The target was a starvation-inducible DNA-binding protein from Streptosporangiaceae.

Target sequence: MTSTQPAHLATAALQDVLVDVAELASQARQAHWNVRGATFLPVHHWLDELAQTLRSHADTLAERITALGGWPDAGSETLSERTTLESLPFGRLTTGQALAAMDAGLGRVAAVAVAWLGNPDVGRDPVTADLLTTVCRDAQIQQWFARAQQEPS

Starting minibinder: SERERRERRTAAAKKEAIKKVYDVAEEVADYYGFDLKDAEEAVEEKIEEIKEAESEIEVMELKMDAIYKLQEFINRKLA

This is the structural model for those sequences.
């Protein structure tokens, strides 16, 4: 018996993206505290805003899981075990390291979302598909900003 | 209409961006002990550019540029 069968694949998609979004939000906040360098001020504030945006996405993804009758799971053990993101190095980060780490993490979030959007069963839930598309699009815009800040002047 | 909705989002984005830039200027002045008027002066050109922006993306770019101007200001004062 599968009491959540109609929502099973949509919930799985949302959960996979939630894990990486929540981990990246944590990494953005960690980088925000530990970044140093010549472009400290703009990168420091961009990381703060990025963390807030990612938390808002996590909230939206989690609430959709709940609306589908599921139980969102972004607990610390789950993030540690299930994230596809590389770990953020402990300690001082140069602005270049922070920007590269965010670029890579945003790329993982977008890739996970795109992979699930290719699944026909996810497409049968247009609200879920719309949420995944929104997260992916925003992640790619943020990658653009990360890369723009890495360009030599 | 769609045009009107886009214009409202852009106007809201401008208001938020201008507030953020001035908030960061105040943060800079407070943290480093600089004159607030000098920090605000460092970003006035970008504030005017934000007011003339035509899209949310342009507002985001100009906000980022304004905060880079504040970093340049810090660097000159500490040199």
């Amino acid at each position: 018996m599968t009491s959540t069968q109609p929502a099973h694949l949509a919930t799985a998609a949302l959960q996979d993206v939630l894990v990486d979004v929540a981990e990246l939000a944590s990494q953005a906040r960690q980088a925000h505290w530990n970044v140093r360098g010549a472009t400290f001020l703009p990168v420091h504030h961009w990381l703060d805003e990025l963390a807030q945006t990612l938390r808002s996405h996590a909230d939206t993804l989690a609430e959709r899981i709940t609306a589908l009758g599921g139980w969102p799971d972004a607990g610390s053990e789950t993030l540690s075990e299930r994230t596809t993101l590389e770990s953020l190095p402990f300690g001082r980060l140069t602005t270049g390291q922070a920007l590269a780490a965010m670029d890579a993490g945003l790329g993982r979030v977008a890739a996970v979302a795109v992979a699930w959007l290719g699944n026909p069963d996810v497409g049968r839930d247009p609200v879920t598909a719309d949420l995944l598309t929104t997260v992916c699009r925003d992640a790619q815009i943020q990658q653009w900003f990360a890369r723009a800040q890495q360009e030599p002047s | 209409s769609e045009r009107e909705r886009r214009e409202r989002r852009t106007a809201a984005a401008k208001k938020e961006a201008i507030k953020k830039v001035y908030d960061v200027a105040e943060e800079v002045a407070d943290y480093y002990g600089f004159d607030l008027k000098d920090a605000e002066e460092a970003v006035e050109e970008k504030i005017e550019e934000i007011k003339e922006a035509e899209s949310e993306i342009e507002v985001m770019e100009l906000k980022m540029d304004a905060i880079y101007k504040l970093q340049e200001f810090i660097n000159r004062k500490l040199a």

All structures and binding changes described here were predicted by a computational model, not measured.

## Mutant 1: E61A

Glu61, on the binder's third helix, lay against the target's Trp144 and Phe145. Following E61A, the complex showed improved predicted binding, and this mutant became the incumbent, the design on which further edits were built. Ala61 touched only Phe145. The gain may have come from removing a charged group from an aromatic surface.

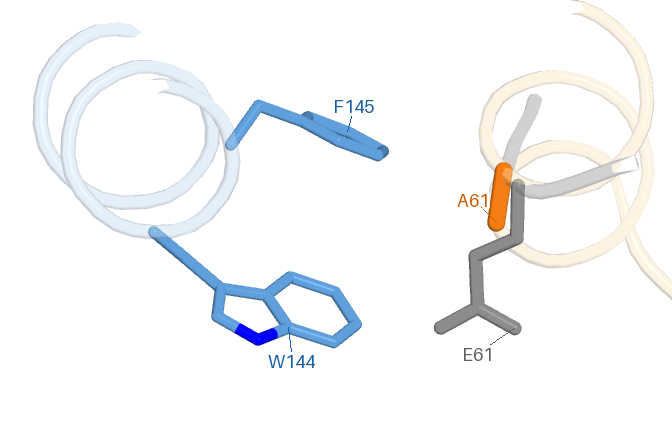
E61A, with the old side chain in gray, the new one in orange, and the target's Trp144 and Phe145 in blue. Here and below, any dashes link polar atoms that lie close in one sampled model; the discussion ignores those that don't recur across predictions.

## Mutant 2: K20H+A61V+Y68L

On the binder's first helix, Lys20 hydrogen-bonded to target His45 and formed a salt bridge with Glu49. On its third, Ala61 touched target Phe145, while Tyr68 met target Thr39 and Pro42 and hydrogen-bonded to Gln149. In the model, K20H+A61V+Y68L seemed to hurt binding badly.

His20 made only a hydrogen bond to Glu49, Val61 shifted to target Trp144, and Leu68 lost Gln149. Binder Glu27 also lost its hydrogen bond to His45. The missing polar contacts probably mattered, though no single edit could be blamed.

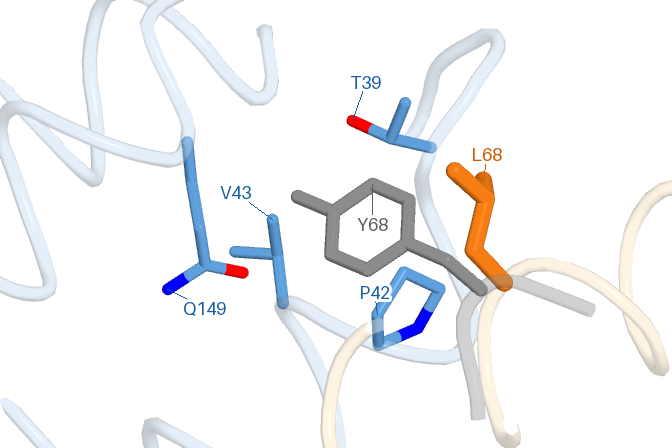
Y68L beside the target's Thr39, Pro42, Val43 and Gln149.

## Mutant 3: V24I+E27M+Y68L

Y68L came here with edits to two first-helix residues: Val24, which rested against target Leu41 and His45, and Glu27, which hydrogen-bonded to that histidine. In this binder, V24I+E27M+Y68L sharply reduced predicted binding.

Ile24 kept valine's partners, but Met27 only grazed His45, Leu68 retained just target Pro42, and binder Lys20 left His45. Swapping hydrogen-bonding groups for greasy ones was a plausible cost.

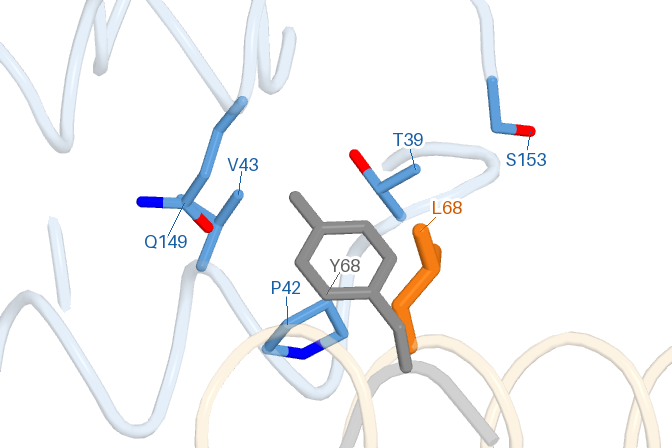
Y68L with the target's Thr39, Pro42, Val43, Gln149 and Ser153.

## Mutant 4: I57F+I67W+Y68I

Along the binder's third helix, Ile57 touched target Ile141 and Trp144, Ile67 touched target Leu41 and Pro42, and Tyr68 spanned target Thr39, Pro42 and Gln149. With I57F+I67W+Y68I, the binder was computed to bind far more weakly than the incumbent.

Phe57 kept only Ile141 and Ile68 only Pro42, while Trp67 traded Leu41 for target His45 and Glu49. Binder Lys20 lost both of those partners, suggesting that the bulky tryptophan displaced it, although the other edits may have contributed as much to the drop.

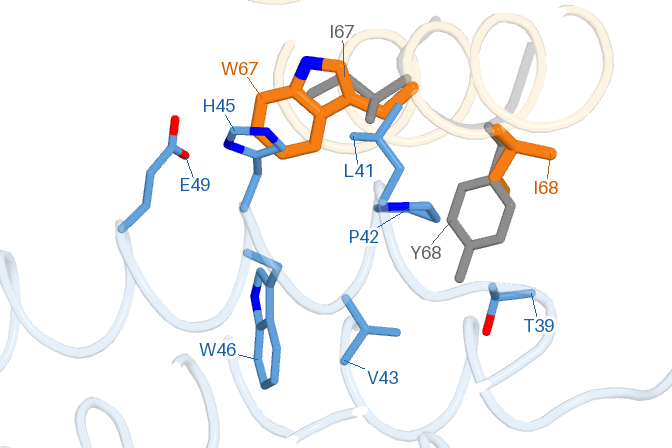
I67W and Y68I among target residues including Leu41, Pro42, His45 and Glu49.

## Mutant 5: V24N+A61V+I74A

The binder's Val24 sat against target Leu41 and His45, its Ala61 met Phe145, and its third-helix Ile74 just brushed Leu41. In brief, the prediction for V24N+A61V+I74A was much worse.

Asn24 hydrogen-bonded to His45 but left Leu41, and binder Lys20 lost His45. Val61 touched target Trp144 and Phe145, while Ala74 made no lasting contact. Uncovering the hydrophobic Leu41 was one possible cause, but the edits could not be separated.

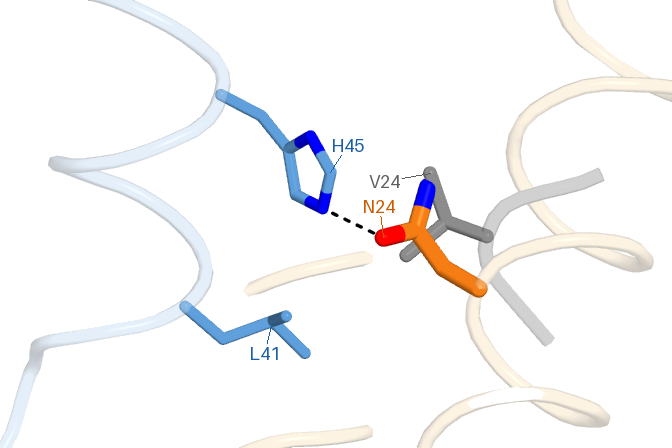
V24N next to the target's Leu41 and His45.

## Mutant 6: E27D

This edit shortened binder Glu27, a hydrogen-bond partner of target His45, while keeping its charge. The E27D mutant probably bound less strongly, according to the model. Asp27 had no stable contact with the target, suggesting that a negative charge was not enough without glutamate's reach.

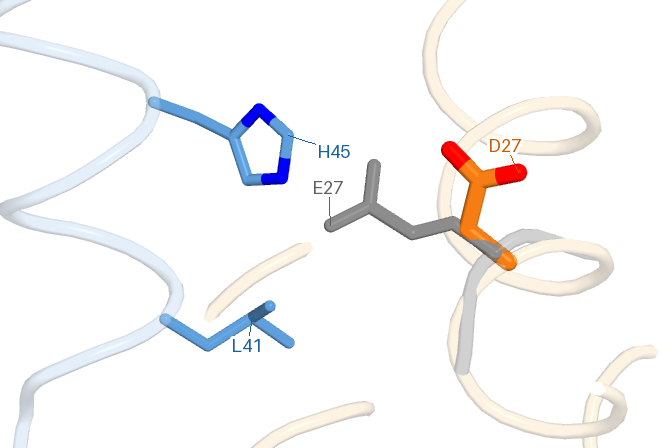
E27D near the target's Leu41 and His45.

## Mutant 7: K63L

Lys63, on the binder's third helix, formed a salt bridge with target Glu49. Following K63L, the modelled complex showed severely impaired binding. Leu63 found no steady partner. Leucine cannot pair with a carboxylate, so the lost salt bridge was the likeliest cause.

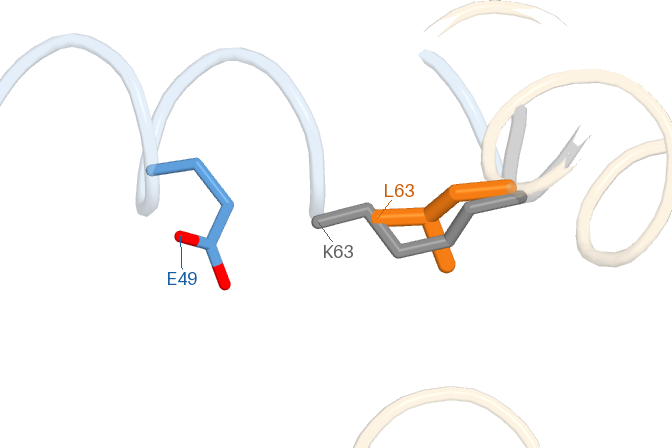
K63L opposite the target's Glu49.

## Mutant 8: E27L

E27L put a hydrophobic side chain where binder Glu27 had hydrogen-bonded to target His45. The edit seemed to do serious harm to predicted binding. Like aspartate, leucine failed to engage the target. Its larger penalty may have reflected the loss of polarity as well as the hydrogen bond.

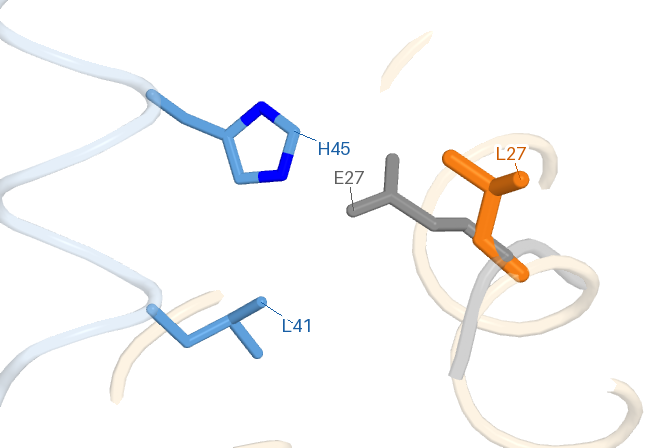
E27L alongside the target's Leu41 and His45.

## Mutant 9: K63A

Binder Lys63, which paired with target Glu49, was trimmed to alanine. In this binder, K63A reduced computed binding. Ala63 made no persistent contact, again pointing to the value of the salt bridge. The contacts did not explain why alanine cost less than leucine.

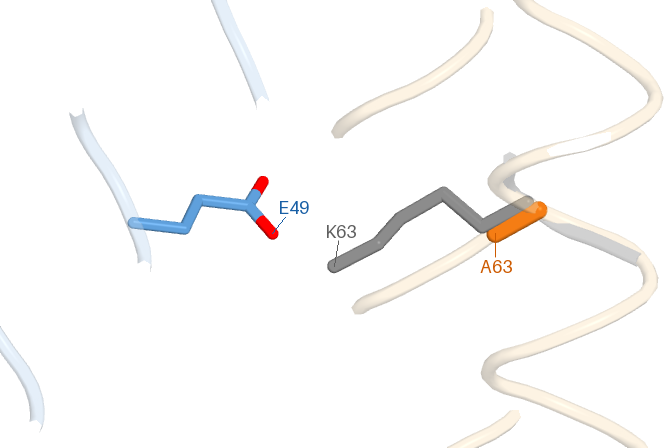
K63A across from the target's Glu49.

## Mutant 10: I57T+A61N+I67A

These edits changed the third helix's hydrophobic face, where binder Ile57 met target Ile141 and Trp144, Ala61 met target Phe145, and Ile67 met target Leu41 and Pro42. The mutant was predicted to bind much more weakly than the incumbent.

Thr57 kept only Trp144, Asn61 stayed on Phe145, and Ala67 kept only Pro42. Binder Lys20 also let go of His45. Thinner hydrophobic coverage across several sites may have added up.

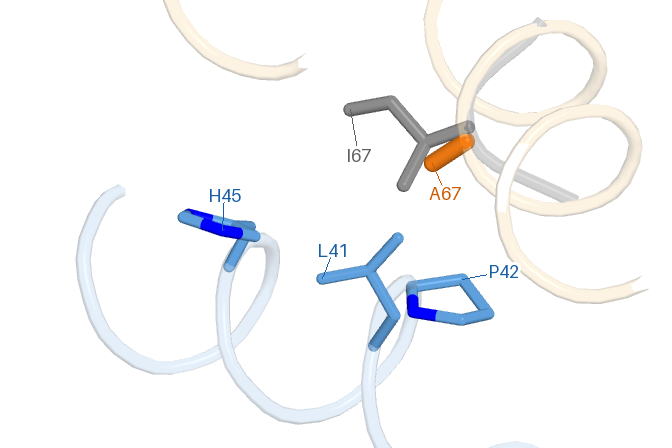
I67A with the target's Leu41, Pro42 and His45.

## Mutant 11: I57R

I57R introduced a charge where binder Ile57 had nestled against target Ile141 and Trp144. In a word, predicted binding was worse. Arg57 held on to Ile141 but lost Trp144. This nonpolar patch apparently suited a compact hydrocarbon better than a long, charged side chain.

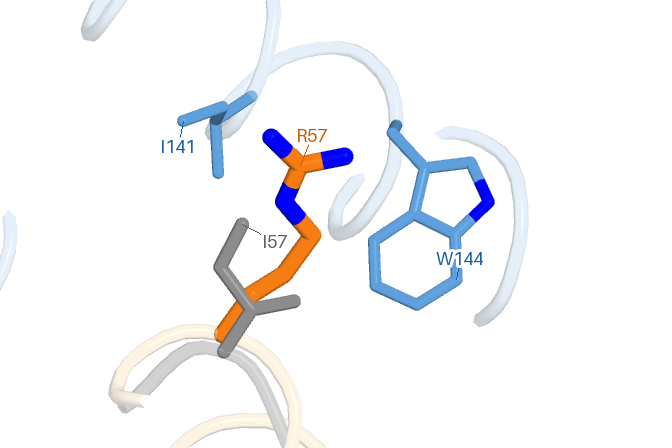
I57R beside the target's Ile141 and Trp144.

## Mutant 12: M60R

One helical turn along, binder Met60 leaned on target Phe145. The M60R mutant was expected to bind about as strongly as the incumbent, and it was not carried forward. Arg60 still touched Phe145, so arginine's hydrocarbon stem may have stood in for methionine.

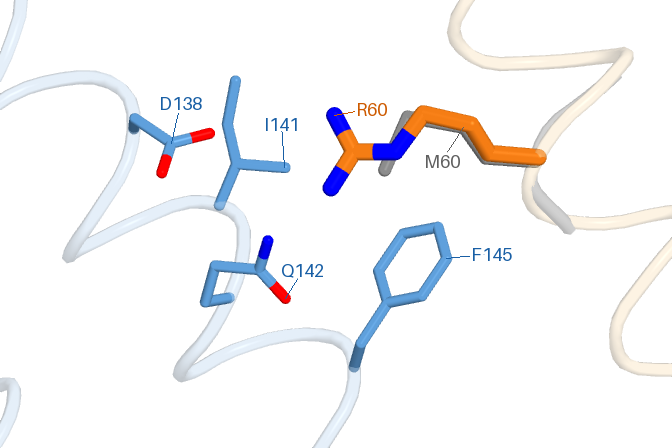
M60R amid the target's Asp138, Ile141, Gln142 and Phe145.

## Mutant 13: I67N

Binder Ile67 contacted target Leu41 and Pro42. Following I67N, the complex showed essentially unchanged predicted binding, and the incumbent stayed.

Asn67 kept only Pro42, but binder Leu70 picked up Leu41, perhaps compensating. Binder Lys20 lost target His45 here too, so that loss alone was unlikely to explain the large drops in earlier mutants.

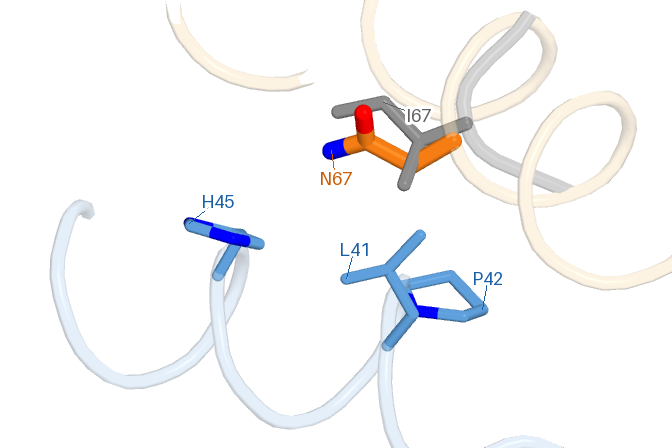
I67N near the target's Leu41, Pro42 and His45.

## Mutant 14: K20R

K20R preserved the charge of binder Lys20, which lay along target His45, hydrogen-bonded to it and paired with Glu49. In the model, the edit seemed to hurt binding.

Arg20 kept the hydrogen bond and salt bridge and added a bridge to target Asp48, but it no longer rested against His45. Its broader tip may have fitted less well, though the contacts gave no firm explanation.

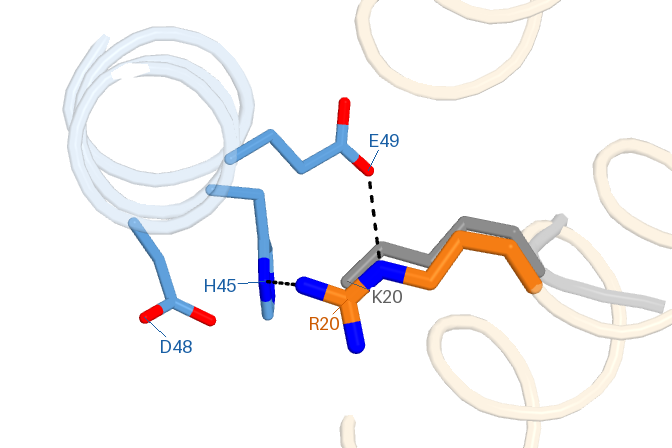
K20R with the target's His45, Asp48 and Glu49.

## Mutant 15: V24H

Binder Val24, tucked against target Leu41 and His45, became a larger, polar histidine. V24H greatly reduced this binder's predicted affinity.

His24 hydrogen-bonded to His45 but left Leu41, which binder Leu70 now touched. Meanwhile, binder Lys20 and Glu27 both lost their hydrogen bonds to His45. The new bond appeared to come at the expense of a better arrangement around the target's histidine.

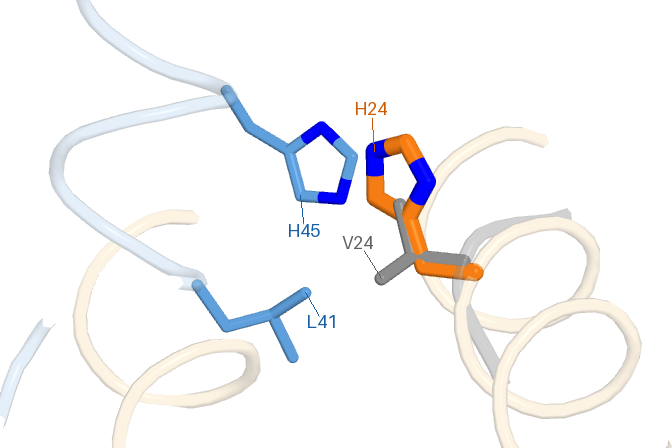
V24H facing the target's Leu41 and His45.

## Mutant 16: A12I+V43A+M64I

The binder's Ala12, on the first helix, and Val43, on the second, had no regular contact with the target. Its Met64, on the third, touched target Trp46, Phe145 and Gln149. With A12I+V43A+M64I, the binder was computed to bind more strongly than the incumbent and replaced it, keeping E61A.

Ile64 had the same partners as methionine, and neither Ile12 nor Ala43 engaged the target. A less flexible, branched side chain may have suited the aromatic patch, but the contacts did not reveal which edit helped.

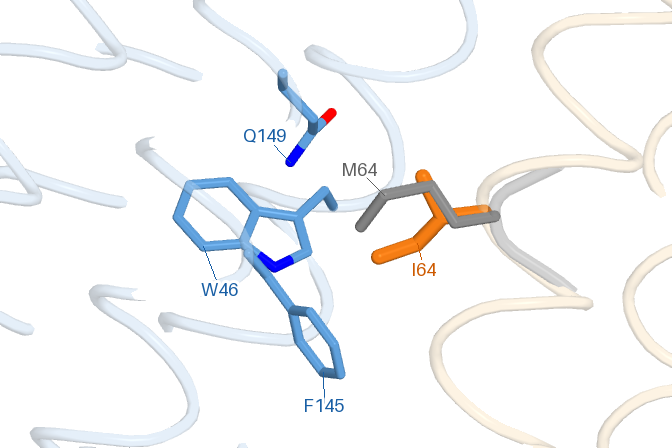
M64I against the target's Trp46, Phe145 and Gln149.

## Mutant 17: Q71F

Gln71, on the new incumbent's third helix, touched target Ala38, Thr39, Leu41 and Pro42 and hydrogen-bonded to the backbone of Phe40 and Leu41. Put simply, the prediction for Q71F was far worse.

The model could not place this mutant reliably, so its contacts were unknown. Glutamine had probably anchored the binder where a target loop turns into a helix, using backbone hydrogen bonds that a phenyl ring cannot replace.

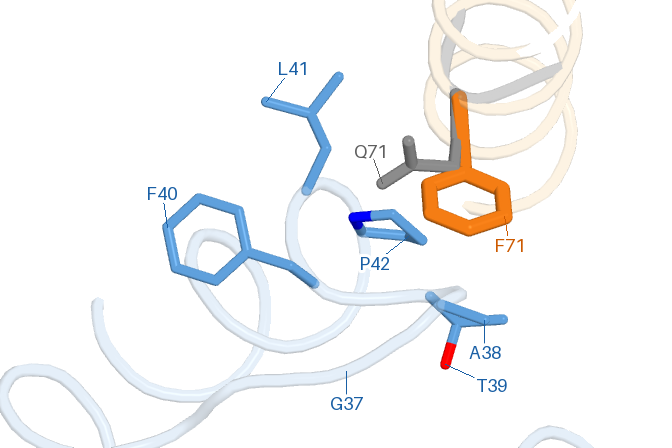
Q71F overlaid on the incumbent's pose, with target residues Gly37 through Pro42.

## Mutant 18: Y68D

Binder Tyr68 lay across target Thr39, Pro42 and Gln149, hydrogen-bonding to the last. The Y68D mutant probably bound far less strongly, by the model's estimate.

Asp68 reached only Pro42. Elsewhere, binder Gln71 lost target Ala38, and binder Ile67 gained target His45. A short, charged side chain presumably could supply neither tyrosine's broad surface nor its reach to Gln149.

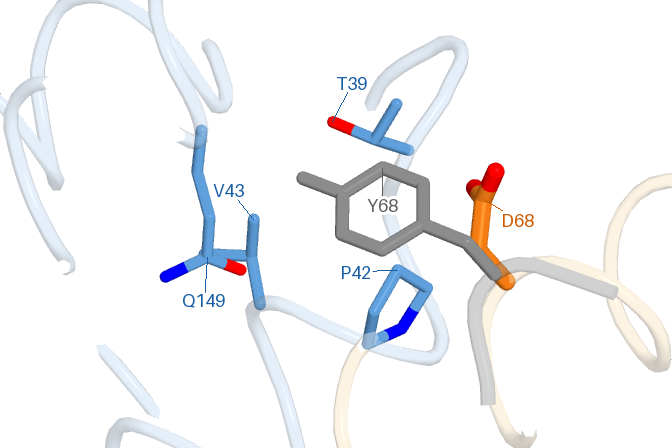
Y68D beside the target's Thr39, Pro42, Val43 and Gln149.

## What this target wants

The best design was mutant 16, which carried A12I+V43A+E61A+M64I relative to the start. It was predicted to bind more strongly than the starting binder, with a confidently modelled interface.

Final sequence: SERERRERRTAIAKKEAIKKVYDVAEEVADYYGFDLKDAEEAAEEKIEEIKEAESEIEVMALKIDAIYKLQEFINRKLA

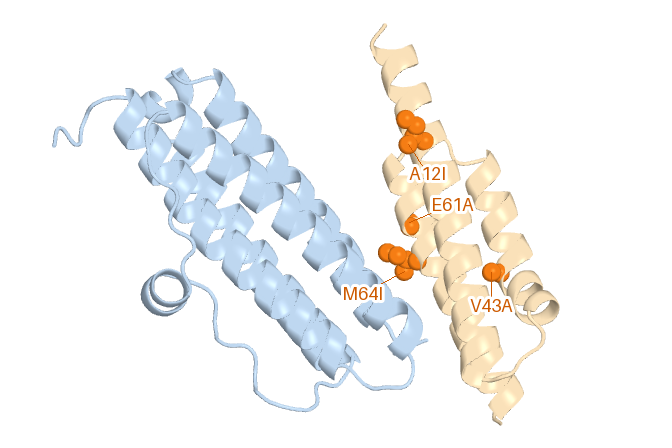
The final complex, with the target in pale blue, the binder in pale orange, and side chains that differ from the start as orange spheres.

The predictions favored long polar side chains around the target's His45 and Glu49. On the binder, that meant lysine at 20, glutamate at 27 and lysine at 63, and even the charge-preserving edits at 20 and 27 were penalized. Nearby, they favored a small hydrophobic Val24, which joined binder Val28 in covering target Leu41 while leaving room for the hydrogen bonds to His45.

Around the target's Pro42, the predictions strongly favored keeping binder Tyr68 and Gln71, each of which combined close packing with hydrogen bonding. Every mutant lacking either fared far worse, although only Y68D and Q71F tested those positions alone.

Against the target's Trp46, Ile141, Trp144 and Phe145, the favored binder residues were compact and nonpolar: Ile57, Ala61 and Ile64, the last supported only as part of a combined edit. Binder positions 60 and 67 had some slack, accepting arginine and asparagine respectively.

The predictions argued against arginine at binder position 57, glutamate at 61, a bulky polar residue at 24, and hydrophobic replacements at 27, 63 or 71. They also favored preserving the existing polar network over adding a hydrogen bond or salt bridge that disturbed it.